Interviewer: The binder covers a patch of loops, strand residues and a short, charged helical stretch on dTDP-4-dehydrorhamnose 3,5-epimerase from the Patescibacteria group.

The target's sequence is: MNDDFIKETEIEGVLIISRPVFSDDRGFFRETYRRGDLEEKTGKSFIPTQANHSRSEKGSLRGIHIAPWDKLVTAVSGKVQQVVVDLRKDSPTFGKYVSVDMGEENWVSVFIPAGCGNSFLVLSEQADYTYLATDYWEAGKEKSIIYNDPKIGISWELPNEELLLSDKDLENPTLEEYLKD

The starting minibinder, 67 residues long, is: KRTIDDIDDMEDRQEGEQAAESAKTNPEIAAILARFENEEITWGKAWRELEALAKAQGLDLAELLSQ

Co-folded model of the target and the binder:
Amino acid sequence: MNDDFIKETEIEGVLIISRPVFSDDRGFFRETYRRGDLEEKTGKSFIPTQANHSRSEKGSLRGIHIAPWDKLVTAVSGKVQQVVVDLRKDSPTFGKYVSVDMGEENWVSVFIPAGCGNSFLVLSEQADYTYLATDYWEAGKEKSIIYNDPKIGISWELPNEELLLSDKDLENPTLEEYLKD
Amino acid sequence: KRTIDDIDDMEDRQEGEQAAESAKTNPEIAAILARFENEEITWGKAWRELEALAKAQGLDLAELLSQ
């Protein structure tokens, strides 16, 4: 019996964790990840130091944010379009992205290696998004790229007029500008 | 005139708080924040200017802000 709940994606090191969901009349239970399974798949330690939780309304778009640490992201309520962009400069998939609907109807978690861009768009009326990070957040350590960069070409699942971004995320650099440093 | 508390995103406010602390000992950071406070630039533009300041000094932004 194969019980490998971790699927690779087209982007090396970006993993989708699809563990069983057990439902009854009271709701459901699931494990979102097991450290040992994840470490076996990645070949490296996964030692979270910080956990974060956000609650956002439909149309909220955060990203694209590039951290120098690993992240494990999970939607625990609602549904988001989870997007990961390969921004590791020596990668054969540089500039490619993966899009996964995460939360309701697809209870998965996504492992995001350091150097990949993280972004999500809330598709439900509200979503609770949590993640583990392998280093403490510190102002200025993340980089950012504009969500609608034409070279990356992300197909967002809501119309542009329904998107809600912070002033800062609306003014993020393009990929071309980012590469100039 | 506006303040760091007027930044529209909670995570961006944490960035602003770090920049404000650093401005106490770095007049170039203070000058950028003053332009944001005087409504001459948005927070996004202020952040880009802080990145450019760090680059001009051979630093990443986290290094600039932790000095």
């Amino acid at each position: 019996m194969n019980d490998d709940f971790i699927k690779e994606t087209e982007i090396e090191g970006v993993l989708i964790i699809s563990r069983p969901v057990f439902s009854d009349d009271r709701g459901f239970f699931r494990e979102t990840y097991r450290r040992g399974d994840l470490e076996e798949k990645t070949g490296k330690s996964f030692i979270p130091t910080q956990a974060n939780h956000s609650r956002s309304e439909k149309g909220s778009l955060r990203g694209i944010h590039i951290a120098p640490w690993d992240k494990l992201v999970t939607a625990v309520s609602g549904k988001v379009q989870q997007v990961v962009v390969d921004l590791r400069k020596d990668s054969p998939t540089f500039g490619k992205y993966v899009s996964v609907d995460m939360g309701e109807e697809n209870w998965v978690s996504v492992f995001i290696p350091a150097g990949c861009g993280n972004s999500f768009l809330v598709l439900s009326e509200q979503a609770d998004y949590t993640y583990l990070a392998t280093d403490y957040w510190e102002a200025g350590k993340e980089k950012s790229i504009i969500y609608n960069d034409p070279k990356i070409g992300i197909s967002w699942e809501l119309p542009n007029e329904e998107l809600l971004l912070s002033d800062k995320d609306l003014e993020n650099p393009t990929l071309e500008e980012y590469l100039k440093d | 005139k506006r303040t760091i508390d007027d930044i529209d995103d909670m995570e961006d406010r944490q960035e602003g708080e770090q920049a404000a602390e650093s401005a106490k000992t770095n007049p170039e950071i203070a000058a950028i924040l003053a332009r944001f406070e005087n409504e001459e630039i948005t927070w996004g533009k202020a952040w880009r200017e802080l990145e450019a300041l760090a680059k001009a000094q051979g630093l990443d932004l986290a290094e600039l802000l932790s000095q």

How do they meet?

Designer: Every structure and outcome here is computed, and none is measured. Binder D9 forms a salt bridge with target R62, while binder D12 and E15 pair with target K168. The binder's third helix lies along target K168, E171 and N172, and its fourth rests on the target loop from A139 to K141.

Interviewer: Would the swap G44H be expected to raise or lower binding?

Designer: Lower it, most likely. G44, in the binder's third helix, grazes target K168 and E171, and with histidine the binder cannot be placed reliably. There is probably too little room for a ring, so glycine stays.

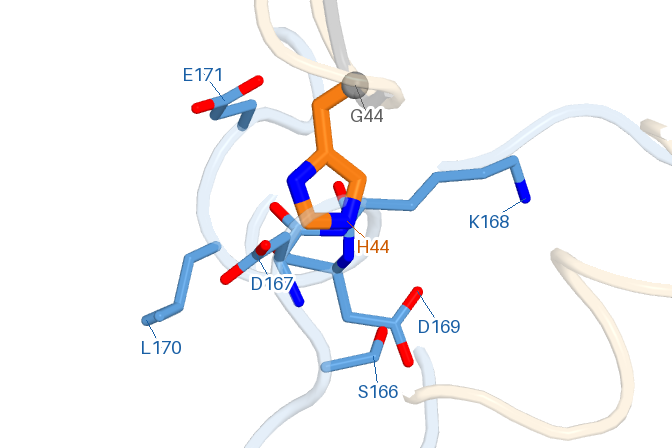
G44H laid onto the earlier design's pose, with the old residue gray, the new one orange and target S166 through E171 blue. Dashes in these pictures mark polar contacts in a single prediction; the description keeps to bonds found in a majority of the models.

Interviewer: Is K55Y predicted to weaken binding?

Designer: No, it looks unaffected. The third-helix lysine skims target K180 and D181, while tyrosine rests against D181. The closer contact brings no clear benefit, and lysine stays.

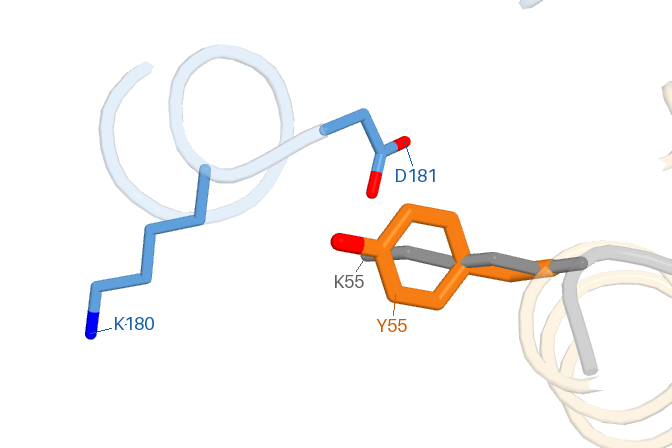
K55Y beside target K180 and D181.

Interviewer: In the model, does L65Q tighten or loosen the complex?

Designer: It loosens it. The fourth-helix leucine sits against target A139, and glutamine leaves the binder's position uncertain. A polar amide is presumably a poorer partner for alanine's methyl group. Leucine remains.

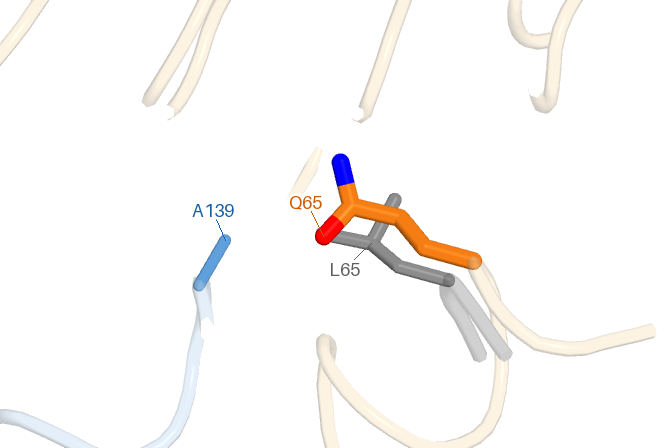
L65Q beside target A139.

Interviewer: Does the version with E15D, A34R and R35K have improved predicted binding?

Designer: No, it is on a par, and none is kept. E15, in the binder's first helix, touches target W137 and pairs with target K168, whereas the shorter aspartate hardly reaches either. Binder positions 34 and 35, in the second helix, make no lasting contact before or after. A new salt bridge from binder R48 to target E177 may offset the loss.

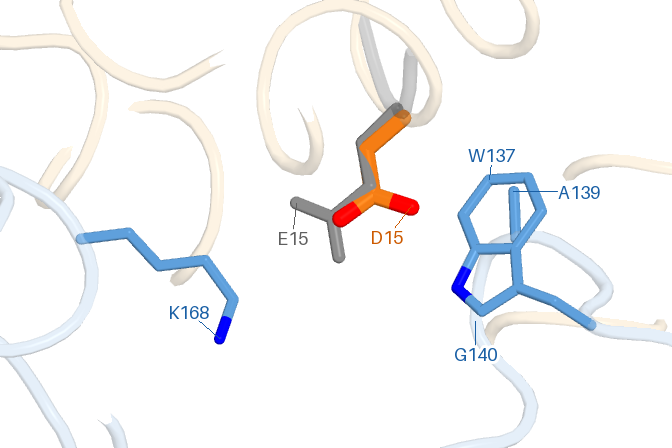
E15D with target W137, A139, G140 and K168.

Interviewer: Would E15F, Q18E and R48N together be expected to raise or lower binding?

Designer: Lower it, most likely, so all are dropped. The original residues supply a salt bridge to target K168, contact with target A139 and a hydrogen bond to target N172. The variant has no dependable placement, and no single swap can be blamed.

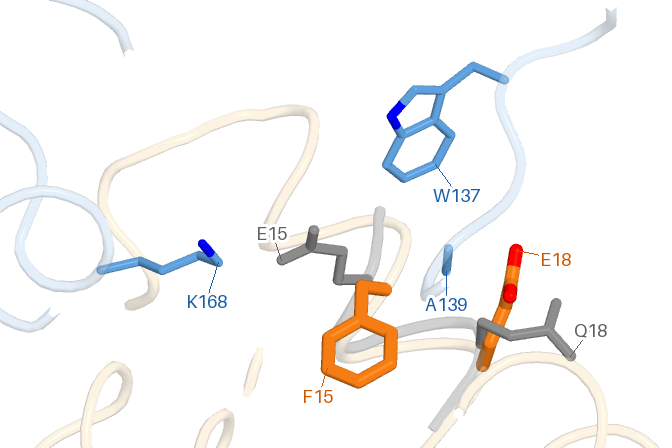
E15F and Q18E with target W137, A139 and K168.

Interviewer: Does Q18V weaken the modelled binding?

Designer: No, it strengthens it, making this the best design so far. Both side chains reach from the first helix to target A139, but nonpolar valine plausibly suits alanine better. Binder R48 also shifts away from target K168 and N172 toward P173 and E177, which may contribute.

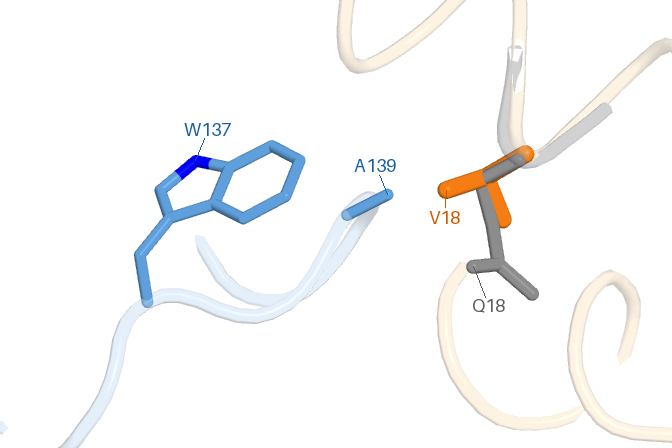
Q18V beside target W137 and A139.

Interviewer: Do D9N, D12Q and E15Q tighten or loosen the computed complex?

Designer: They loosen it greatly and are discarded. These acids, in and just before the first helix, form salt bridges with target R62 and K168. With neutral amides, no convincing arrangement emerges. That suggests their charge matters collectively, without showing which matters most.

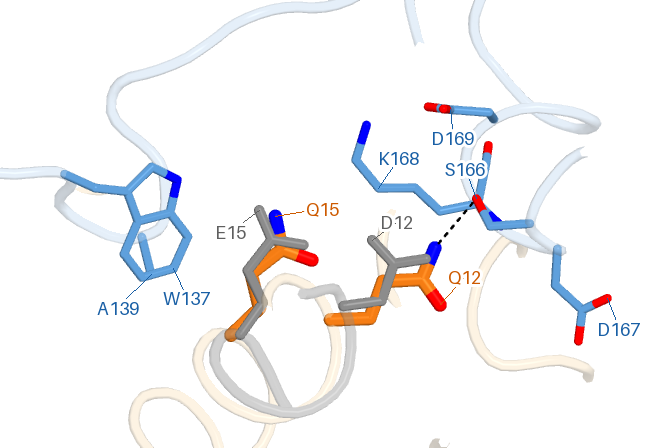
E15Q and D12Q with target W137, A139 and S166 through D169.

Interviewer: Against the best design so far, do M10F, A34E and D60E improve predicted binding?

Designer: Yes, it improves, and all three carry forward. None of the old residues has a steady contact. Now F10, in the binder's first helix, lies against target R62, as aromatic rings often do with arginine. Binder E60, in a loop and longer than aspartate, reaches target K143 for a salt bridge, while binder E34 stays out of contact. Either new interaction could explain the gain.

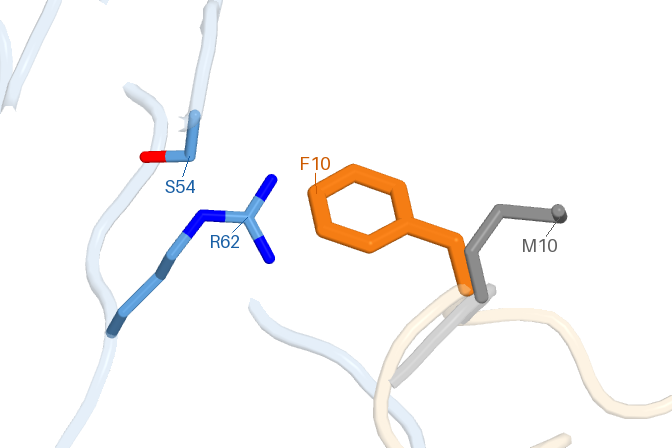
M10F beside target S54 and R62.

Interviewer: Would T42N be expected to raise or lower binding?

Designer: Neither; it would likely leave binding unchanged. This binder loop position trades a glancing touch on target E171 for firmer contact with target D167, while binder D12 loses its salt bridge to target K168. The changes may cancel, and this step is not adopted.

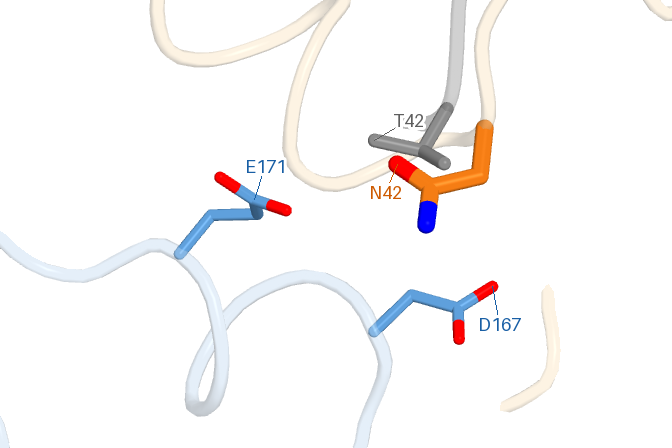
T42N with target D167 and E171.

Interviewer: In the model, do D5L, T42N and R48Y tighten or loosen the complex?

Designer: They tighten it, and all join the best design so far. In the third helix, arginine touches only target P173, whereas tyrosine spreads across target E171, N172 and P173 and hydrogen-bonds to N172. Binder N42 again meets target D167, binder D8 loses its contacts, and binder loop position 5 has none either way. Tyrosine's broad ring is a tempting explanation, since T42N alone changes little, but no step isolates it.

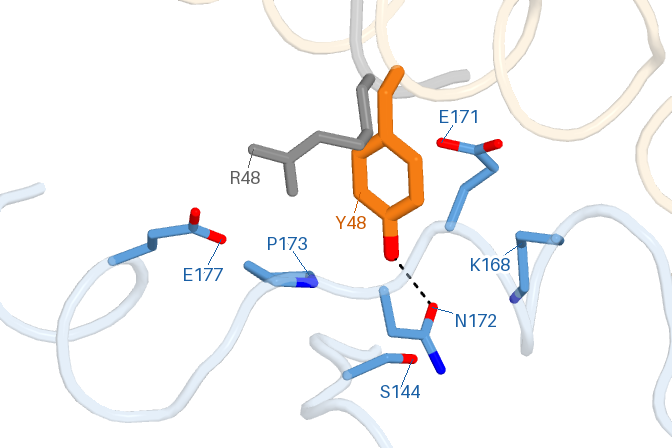
R48Y with target S144, K168, E171, N172, P173 and E177.

Interviewer: Is G44M predicted to weaken binding?

Designer: Yes, severely. The glycine lies just within reach of target D167, K168 and E171, and methionine leaves no trustworthy fit. As with histidine, bulk probably keeps the third helix from approaching the target. Glycine stays.

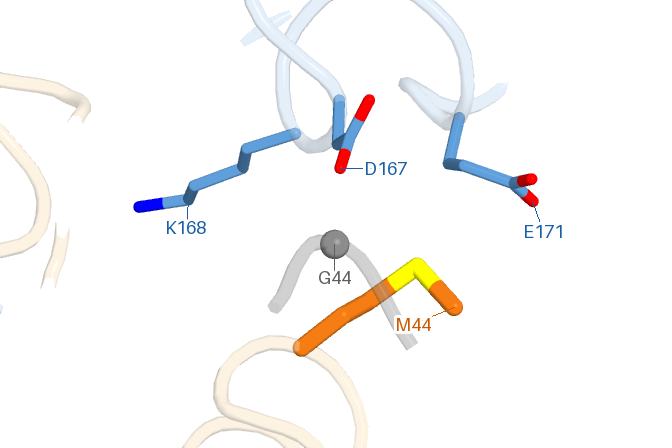
G44M with target D167, K168 and E171.

Interviewer: Does the G16A version have improved predicted binding?

Designer: Yes, it does, and alanine is kept. Neither residue makes steady contact with the target, so contacts do not explain it. Alanine favors helices more than glycine does and may steady the binder's first helix.

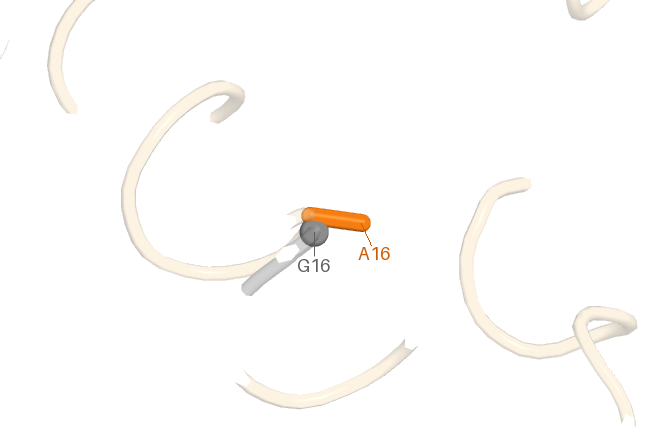
G16A, with no target residue close enough to draw.

Interviewer: Would A56S be expected to raise or lower binding?

Designer: Neither, most likely. This third-helix position stays off the target with either residue. Binder E15 picks up contact with target W137 without evident benefit, and alanine remains.

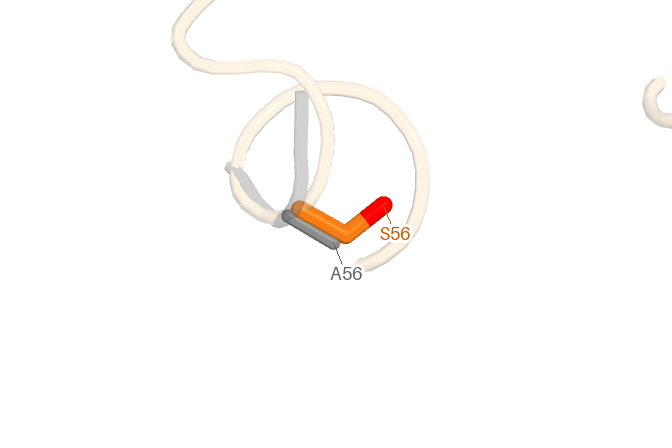
A56S, with no target residue near enough to show.

Interviewer: Do E15K, K45R and Y48S weaken the modelled binding?

Designer: Yes, they do, and none is kept. Binder R45 loses lysine's salt bridge to target E171, and binder S48 only brushes that residue, giving up tyrosine's broad contact. Binder K15 still touches target K168, but now with a like charge. The bridge from binder E51 to target K143 also disappears. Any of these could contribute.

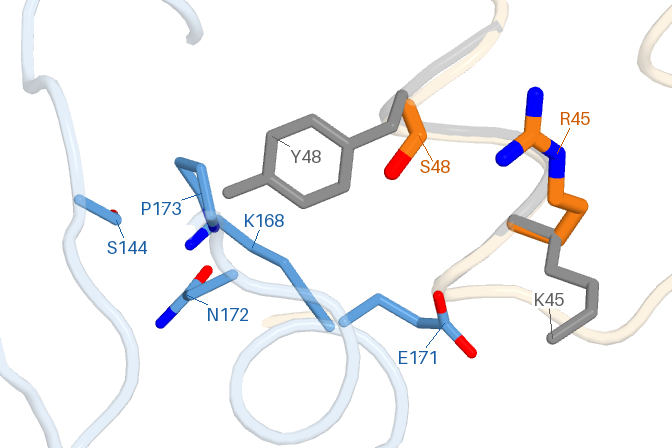
Y48S and K45R with target S144, K168, E171, N172 and P173.

Interviewer: Do E15V, K45Y and A62G tighten or loosen the computed complex?

Designer: They loosen it sharply and are set aside. Beforehand, binder E15 meets target K168, binder K45 pairs with target E171, and binder A62, in the fourth helix, nestles against target G140 and K141. Afterward, the binder's placement is unresolved. Lost charges and a more flexible helix are plausible causes that this step cannot separate.

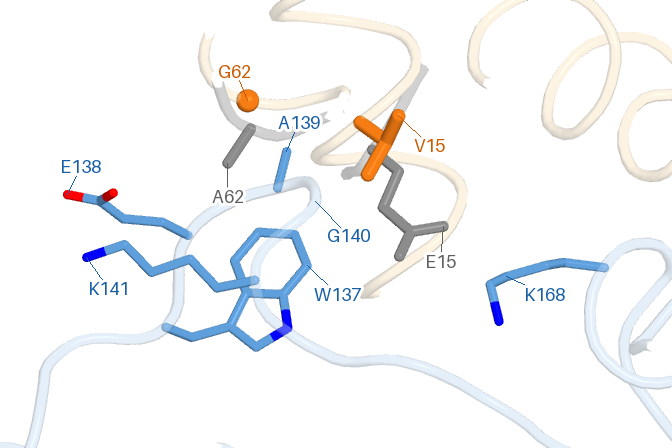
E15V and A62G with target W137 through K141 and K168.

Interviewer: Compared with the best design so far, do D12Q, K45M and K55Q improve predicted binding?

Designer: No, it declines steeply, so none carries forward. Binder D12 hydrogen-bonds to target S166 and the backbone of target D167 and K168, while binder K45 and K55 pair with target E171 and D181, respectively. The variant yields no reliable complex. Each swap removes a charge from a polar contact, so the cost may be shared.

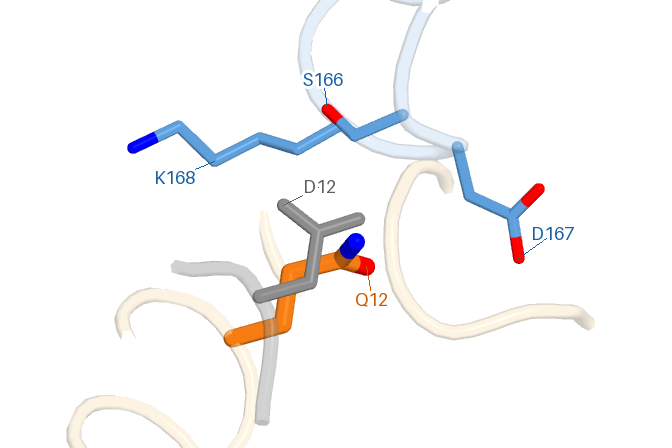
D12Q with target S166, D167 and K168.

Interviewer: Which design comes out best overall?

Designer: The one carrying D5L, M10F, G16A, Q18V, A34E, T42N, R48Y and D60E. It is predicted to bind far better than the start, with a confidently modelled interface.

Its sequence is: KRTILDIDDFEDRQEAEVAAESAKTNPEIAAILERFENEEINWGKAWYELEALAKAQGLELAELLSQ

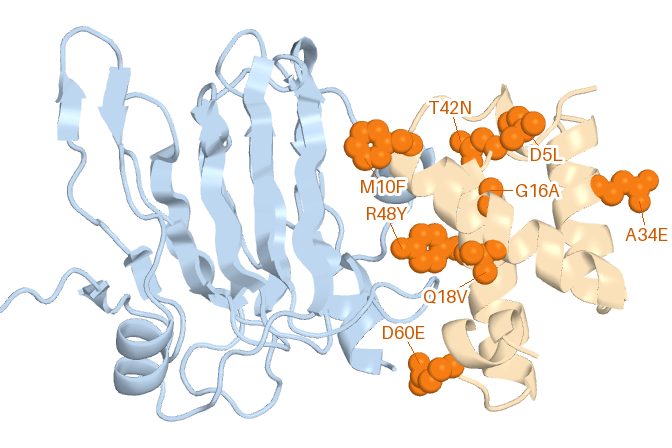
The whole final complex, with the target pale blue, the binder pale orange and side chains that differ from the start as orange spheres.

Interviewer: What does this target want from a binder?

Designer: The predictions favor acids around the start of the first helix, with binder D9 and E11 facing target R62, and binder D12 hydrogen-bonding along target S166 to K168. They favor complementary charges elsewhere too: binder E51 and E60 for target K143, and binder K45 for target E171. Binder K55 pairs with target D181, though tyrosine does about as well there in the starting design.

For packing, the favored design has aromatic rings at binder 10, against target S54 and R62, and at binder 48, across target E171 to P173, although both arrive alongside other swaps. Nonpolar binder V18, W47, L61, A62 and L65 cover the target loop from W137 to K141, and alanine is preferred to glycine at binder 16.

The predictions argue against neutralizing the binder's charged contacts in groups, putting polar glutamine at binder 65, or adding bulk at binder 44, where glycine appears to let the two proteins sit close.